# Antibody substitutions against nucleoside 2-deoxyribosyltransferase

The target is nucleoside 2-deoxyribosyltransferase from a Nitrososphaerota archaeon.

Target sequence: MKKAYLSVPMIANRSLDRARLLAEVIEEAGYKLASPWVVGPIENPDPRVLNVFLRDRKGAESSDVLVADVSAPSTGVGMEIMAAYLAKKRVVLVAKKGSVVSRMLQHMDGRELIEFEDEESMARQLLTTLRRNAPK

Starting antibody Fv, with heavy (HC) and light (LC) chains each numbered sequentially: VH: QVQLVQSGAEVKKPGASVKVSCKASGYSFTDRYLNWVRQAPGQGLEWMGDIFMFIGVTQYDKKFQGRVTMTRDTSISTAYMELSRLRSDDTAVYYCARIPRKFEIYDQENVWGQGTTVTVSS VL: DIQMTQSPSFLSASVGDRVTITCRASQGIEKYLAWYQQKPEKAPKRLIYAASNLDSGVPSRFSGSGSGTEFTLTISSLQPEDFATYYCQQWYDKPLTFGQGTKLEIK

Folding the sequences together gives this model.
Amino acid sequence: MKKAYLSVPMIANRSLDRARLLAEVIEEAGYKLASPWVVGPIENPDPRVLNVFLRDRKGAESSDVLVADVSAPSTGVGMEIMAAYLAKKRVVLVAKKGSVVSRMLQHMDGRELIEFEDEESMARQLLTTLRRNAPK
Amino acid sequence: QVQLVQSGAEVKKPGASVKVSCKASGYSFTDRYLNWVRQAPGQGLEWMGDIFMFIGVTQYDKKFQGRVTMTRDTSISTAYMELSRLRSDDTAVYYCARIPRKFEIYDQENVWGQGTTVTVSS
Amino acid sequence: DIQMTQSPSFLSASVGDRVTITCRASQGIEKYLAWYQQKPEKAPKRLIYAASNLDSGVPSRFSGSGSGTEFTLTISSLQPEDFATYYCQQWYDKPLTFGQGTKLEIK
């Protein structure tokens, strides 16, 4: 089964409702969620996870696609996007229309960017995008 | 109190179509999946497909692909299941139901419609 | 597709008995399993979700356990209203699938 790493802000500007909707769309598209901790109560945390950087980097690198909410700046999201990019994995970004998206992301080769007006349009566009093959 | 109320029993001939309605009353219609499940006489439960009510996207079990259409009209809180090219082995009770989602595990509601008997005979 | 196999298919028991129904999945489904009760000419009624969580209004004599591929529904002391058909149902992956059912009858 194909895996998708969902990358969302976890410290500032966290939206649990958006993360859950994105996760739902990911699984509707036929992917298994590789980052379950982003959608709230987690059956883990395994108290032996002492290196969050390694966990998150490996998750992003090893998934078939990374889906990131870049509507607000997040250091962790940026790091996870770069990990997927360097591992040559598909990167799909969602950004609320009117948000300031880093020029690094705007210029990143091969990224797919979805600008959305509202949560419904975000969900529809992401589902359509994930059901298509990655562009070249 | 959420309820799902379905349209009445139908008698159809082979080759016809049937359209079953499922009207929600209460407060939680649009943010959930609505599932259609059928049960032939003396048989178990068989999932036919669902519709993601938020955006209207459907998935159908491959057994029904090409014969079933699931839709919704959010303005009247009503979902529909249409099954075409009916055969005698489509005789069953058809249910609409809200079945839990992985990411909704914390807010679970157990809601099934009362069932709609569809009889297909010559 | 994930196949769900219930055991037994048919069970005869007396009021007051403890009964156990098992459900086996053809692949791991974590805890994404529900148990339903169905009486003749009625819609199924969910008793348990996520393998072990009792639905609101369901008597405490019902309990569920298991994860992965093996799941159990237990009724600790049968009551007259418990004679029905019971189904397990996985909601881990689509298509959603049900067990074949267990008919529980009075002895």

All structures and outcomes here are computed predictions, plausible but not confirmed by measurement.

## The CDR-H2 loop

Mutant 1. With the starting antibody as the template, what does HC F54R do?

Prediction: It scores below the template. HC F54 rests against target L21, E119 and E120. Arginine keeps the E120 contact and forms a salt bridge with E119 but leaves L21, while HC Y33 loses its packing on target E24 and HC Q59 its hydrogen bond to target E28. The new charge pair apparently does not repay the lost nonpolar contact.

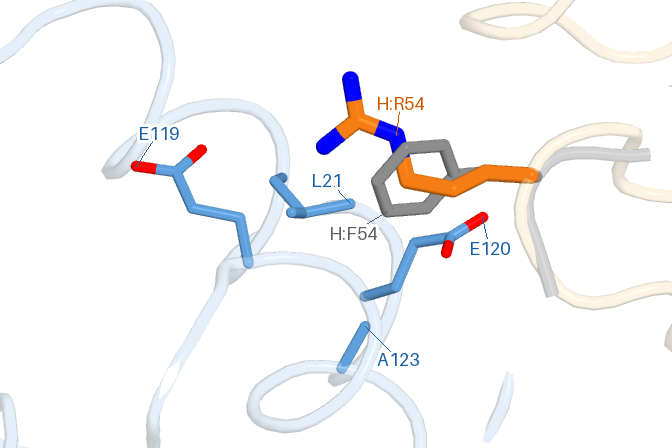
HC F54R near target L21, E119, E120 and A123, with the old side chain gray, the new one orange and target residues blue. Dashes in these pictures mark polar contacts in a single prediction; the text follows the consensus of the predictions, so the two can differ.

Mutant 2. How does the conservative substitution HC V57L fare?

Prediction: It is a far poorer predicted binder. HC V57 lies against target L127, and with leucine the antibody cannot be placed reliably. The longer side chain may not fit, but there are no dependable contacts to confirm that.

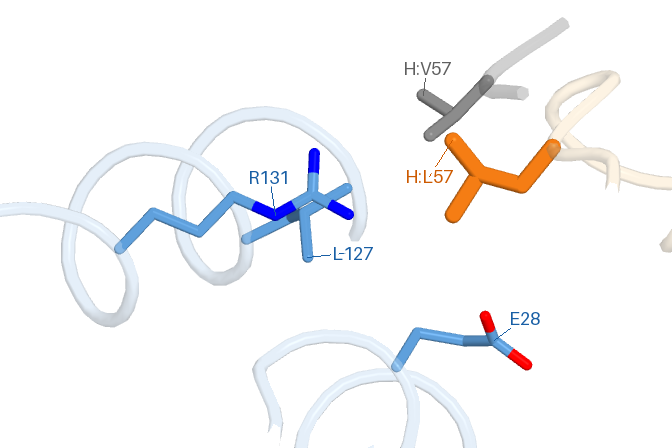
HC V57L with target E28, L127 and R131.

Mutant 3. What follows from HC Q59L?

Prediction: The substitution is expected to reduce affinity. HC Q59 donates a hydrogen bond to target E28, which leucine cannot do, and leucine finds no stable partner instead. A new backbone hydrogen bond between HC F103 and target R20 seems insufficient compensation.

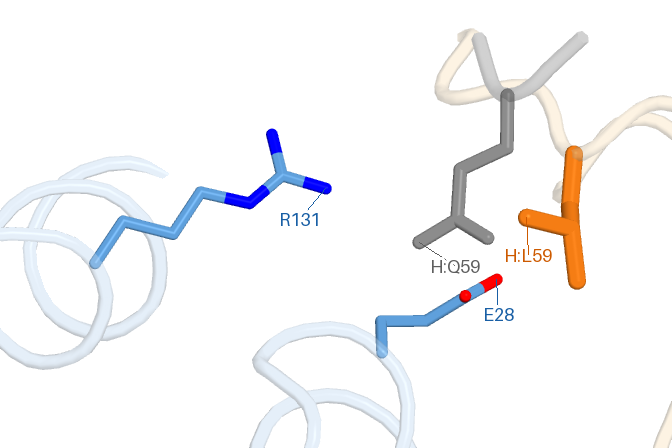
HC Q59L with target E28 and R131.

Mutant 4. What is the effect of a different ring, HC F54H?

Prediction: It is computed to be strongly unfavorable. Phenylalanine covers target L21, E119 and E120, whereas the histidine mutant has no trustworthy binding arrangement. A polar ring may be a poor neighbor for target L21, though no contacts are available to test the idea.

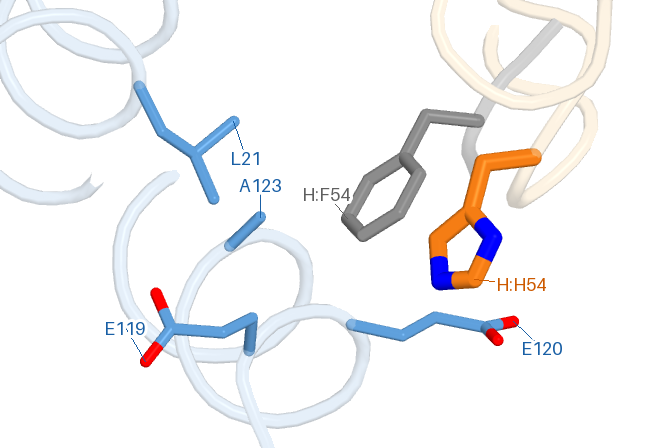
HC F54H, overlaid on the template's pose, with target L21, E119, E120 and A123.

Mutant 5. How does an aliphatic side chain, HC F54L, compare?

Prediction: This mutant is a better predicted binder and becomes the template. Leucine touches the same target residues, L21, E119 and E120, although HC Q59 loses its hydrogen bond to target E28. The contacts alone do not explain the gain; perhaps a smaller, still nonpolar side chain fits more comfortably.

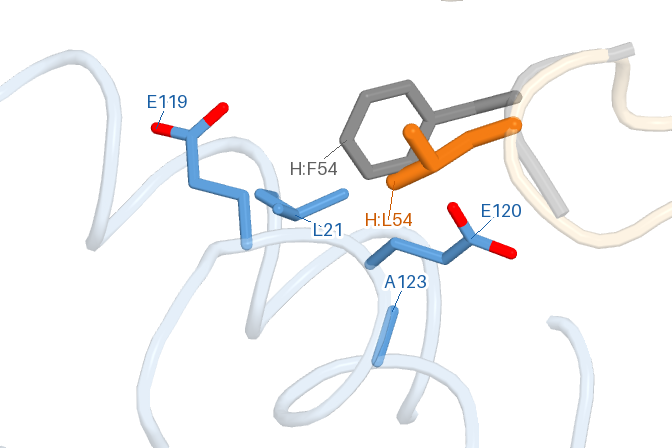
HC F54L with target L21, E119, E120 and A123.

## CDR-H3 and the acidic helix

Mutant 6. What does the charge reversal HC R101E do?

Prediction: It scores far below the template. HC R101 lies against target E24, and with glutamate no reliable complex emerges. Repulsion is a likely reason, since this target helix presents E24, E27 and E28 close together.

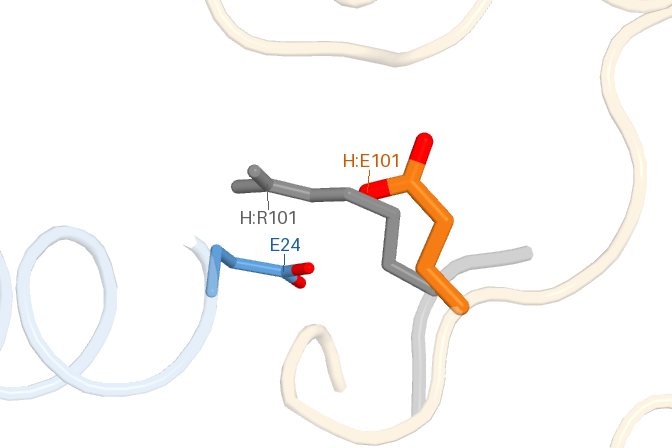
HC R101E with target E24.

Mutant 7. What happens at the next position with HC K102P?

Prediction: The substitution is expected to enhance affinity, and it is carried forward. Lysine's salt bridge to target E27 gives way to proline packing against the same residue. The antibody shifts, bringing HC F52 onto target E24 and V25 and HC R32 near the like-charged target R20. Proline restricts the backbone and may favor a loop shape whose added packing outweighs the lost salt bridge.

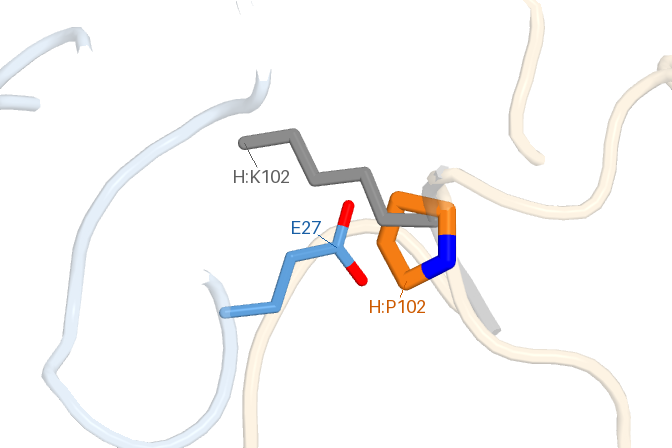
HC K102P with target E27, the previous binder overlaid on the new pose.

## CDR-H1 and neighboring CDR-H2

Mutant 8. How does HC D31Q, in CDR-H1, affect the design?

Prediction: It scores about level with the template and is not kept. HC D31 sits near the like-charged target D17, while glutamine makes no lasting contact. Any relief from repulsion may be offset by the loss of a salt bridge between HC E104 and target R20.

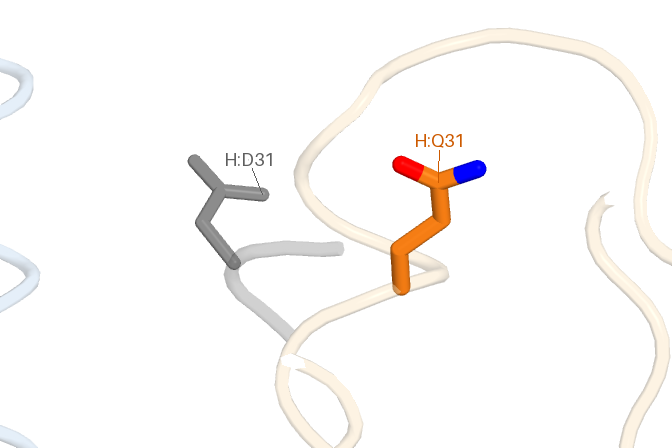
HC D31Q, the previous binder overlaid on the new pose, with no target residue near enough to draw.

Mutant 9. What comes of HC R32Y?

Prediction: A large reduction in affinity is expected. Tyrosine packs against target R20, replacing a close approach of two positive charges, which looks helpful locally. However, HC F52 loses contact with target V25. That may contribute, but the contacts do not clearly account for so large a drop.

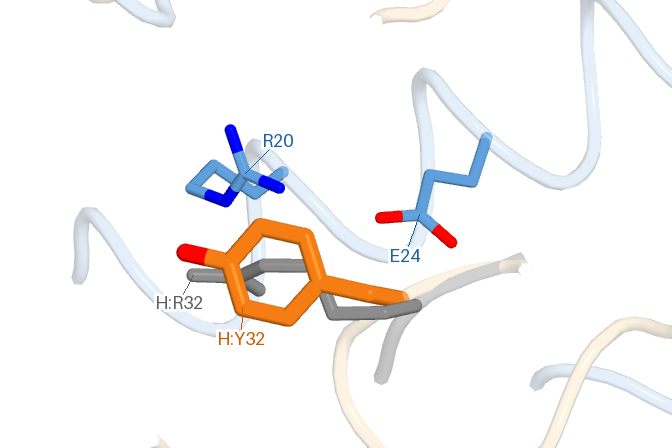
HC R32Y with target R20 and E24.

Mutant 10. How does a larger side chain, HC Y33W, fare?

Prediction: It is a much poorer predicted binder. HC Y33 lies against target E24 and E28 and hydrogen-bonds to E28. Tryptophan still touches E28 but moves the hydrogen bond to E24. Its bulk is probably hard to accommodate against this helix.

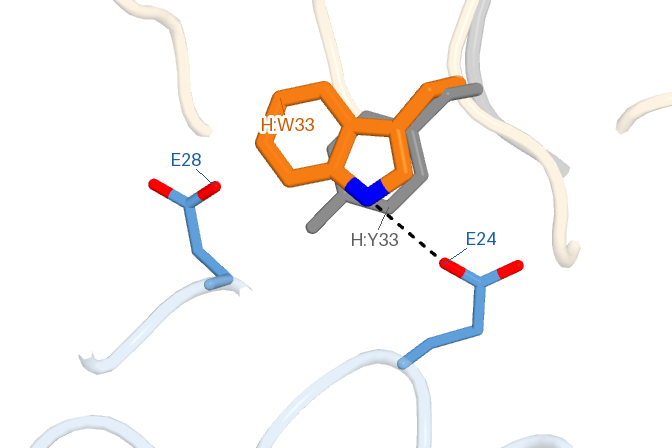
HC Y33W with target E24 and E28.

Mutant 11. Back in CDR-H2, what does HC L54Y do?

Prediction: The substitution is computed to be unfavorable. Tyrosine retains leucine's contacts with target L21 and E120 and also reaches E119, so touching more of the target is no guarantee of improvement. Together with the phenylalanine, arginine and histidine results, this suggests a preference for a compact nonpolar side chain.

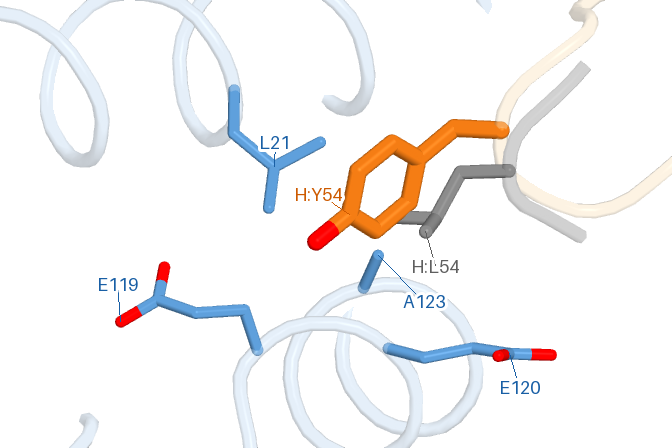
HC L54Y with target L21, E119, E120 and A123.

Mutant 12. How does a smaller side chain, HC Y33N, fare?

Prediction: It scores above the template and replaces it. Asparagine gives up tyrosine's contacts with target E28 and only grazes E24. HC F52 now reaches target E28, and HC Q59 hydrogen-bonds to that residue's backbone, while HC E104 is no longer near the like-charged target E24. HC V57 loses target E28 and HC F103 loses target L33. Given the tryptophan result, less bulk here plausibly lets neighboring residues settle against the helix.

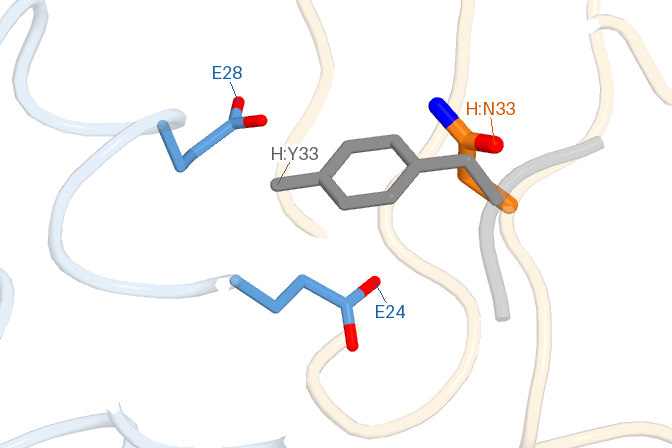
HC Y33N with target E24 and E28.

## Across the HC loops

Mutant 13. What is the effect of HC F103R in CDR-H3?

Prediction: It is computed to be highly unfavorable. Arginine preserves phenylalanine's packing on target A23, E24 and E27 and the backbone hydrogen bond to E27, and it adds salt bridges to both glutamates. Yet HC Q59 loses its hydrogen bonds to target E28. That loss, along with the cost of stripping water from charged groups, may outweigh the salt bridges.

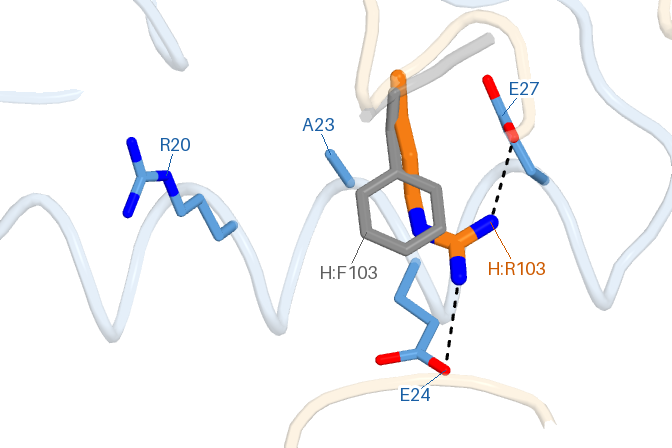
HC F103R with target R20, A23, E24 and E27.

Mutant 14. What follows from HC I55S in CDR-H2?

Prediction: The mutant scores far below the template. HC I55 nestles against target E120, A123 and R124, with a backbone hydrogen bond to R124; serine touches target L21 instead. In the shifted complex, HC D31 gains contacts with target D17 and R20, including a salt bridge to R20, but HC F52 leaves target V25 and E28. Isoleucine's nonpolar bulk appears to hold the loop in position.

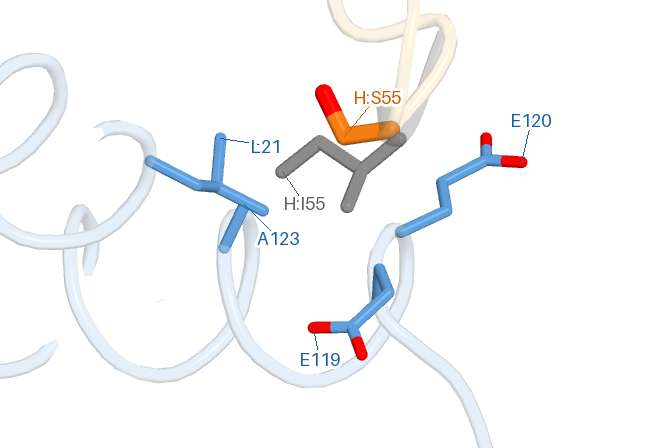
HC I55S with target L21, E119, E120 and A123, the previous binder overlaid on the new pose.

Mutant 15. What does HC R32Y, in CDR-H1, do on the present template?

Prediction: It is computed to be roughly neutral, and the template stays. The like-charge pairing with target R20 disappears, and tyrosine makes no consistent contact. The same substitution is strongly unfavorable in mutant 9, whose template differs only in having HC Y33, so its effect seems to depend on that neighbor.

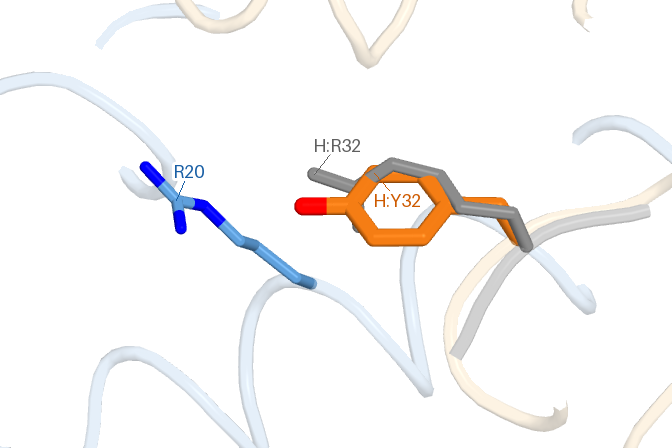
HC R32Y with target R20.

## The whole interface

The best design is mutant 12, which carries HC Y33N, F54L and K102P. It is a far better predicted binder than the starting antibody, and its interface is modelled with confidence.

Final sequence: VH: QVQLVQSGAEVKKPGASVKVSCKASGYSFTDRNLNWVRQAPGQGLEWMGDIFMLIGVTQYDKKFQGRVTMTRDTSISTAYMELSRLRSDDTAVYYCARIPRPFEIYDQENVWGQGTTVTVSS VL: DIQMTQSPSFLSASVGDRVTITCRASQGIEKYLAWYQQKPEKAPKRLIYAASNLDSGVPSRFSGSGSGTEFTLTISSLQPEDFATYYCQQWYDKPLTFGQGTKLEIK

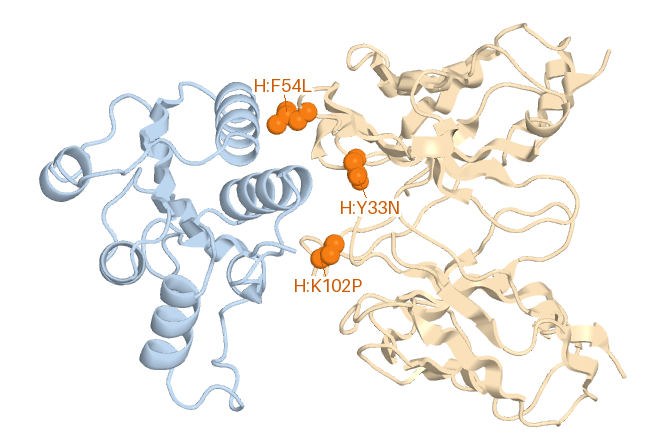
The final complex, with the target pale blue, the binder pale orange and side chains that differ from the start as orange spheres.

Although this site is rich in glutamate, the predictions favor nonpolar packing against its helices. In CDR-H2 that means a compact leucine at HC 54 against target L21 and E120, isoleucine at HC 55 against target E120, A123 and R124, and valine at HC 57 against target L127. In CDR-H3 it means proline at HC 102 and phenylalanine at HC 103, both by target E27.

The favored polar partners are HC Q59, hydrogen-bonded to target E28, and the positive HC R101, which finally pairs with target E27. At HC 33, the smaller asparagine is preferred to a large ring.

Other modelled contacts are untested by substitution. HC F52 spans target L21, E24, V25 and E28, and HC Y106 covers target V39 to P41. LC E30 and K94 form salt bridges with target K32 and E28, respectively, while LC Y92 and D93 touch target M1.

The predictions argue against an acid at HC 101, extra bulk at HC 33 or 57, polar side chains at HC 54 or 55, and a nonpolar one at HC 59. They also disfavor trading the nonpolar residues at HC 54 or 103 for arginine, even when it gains salt bridges.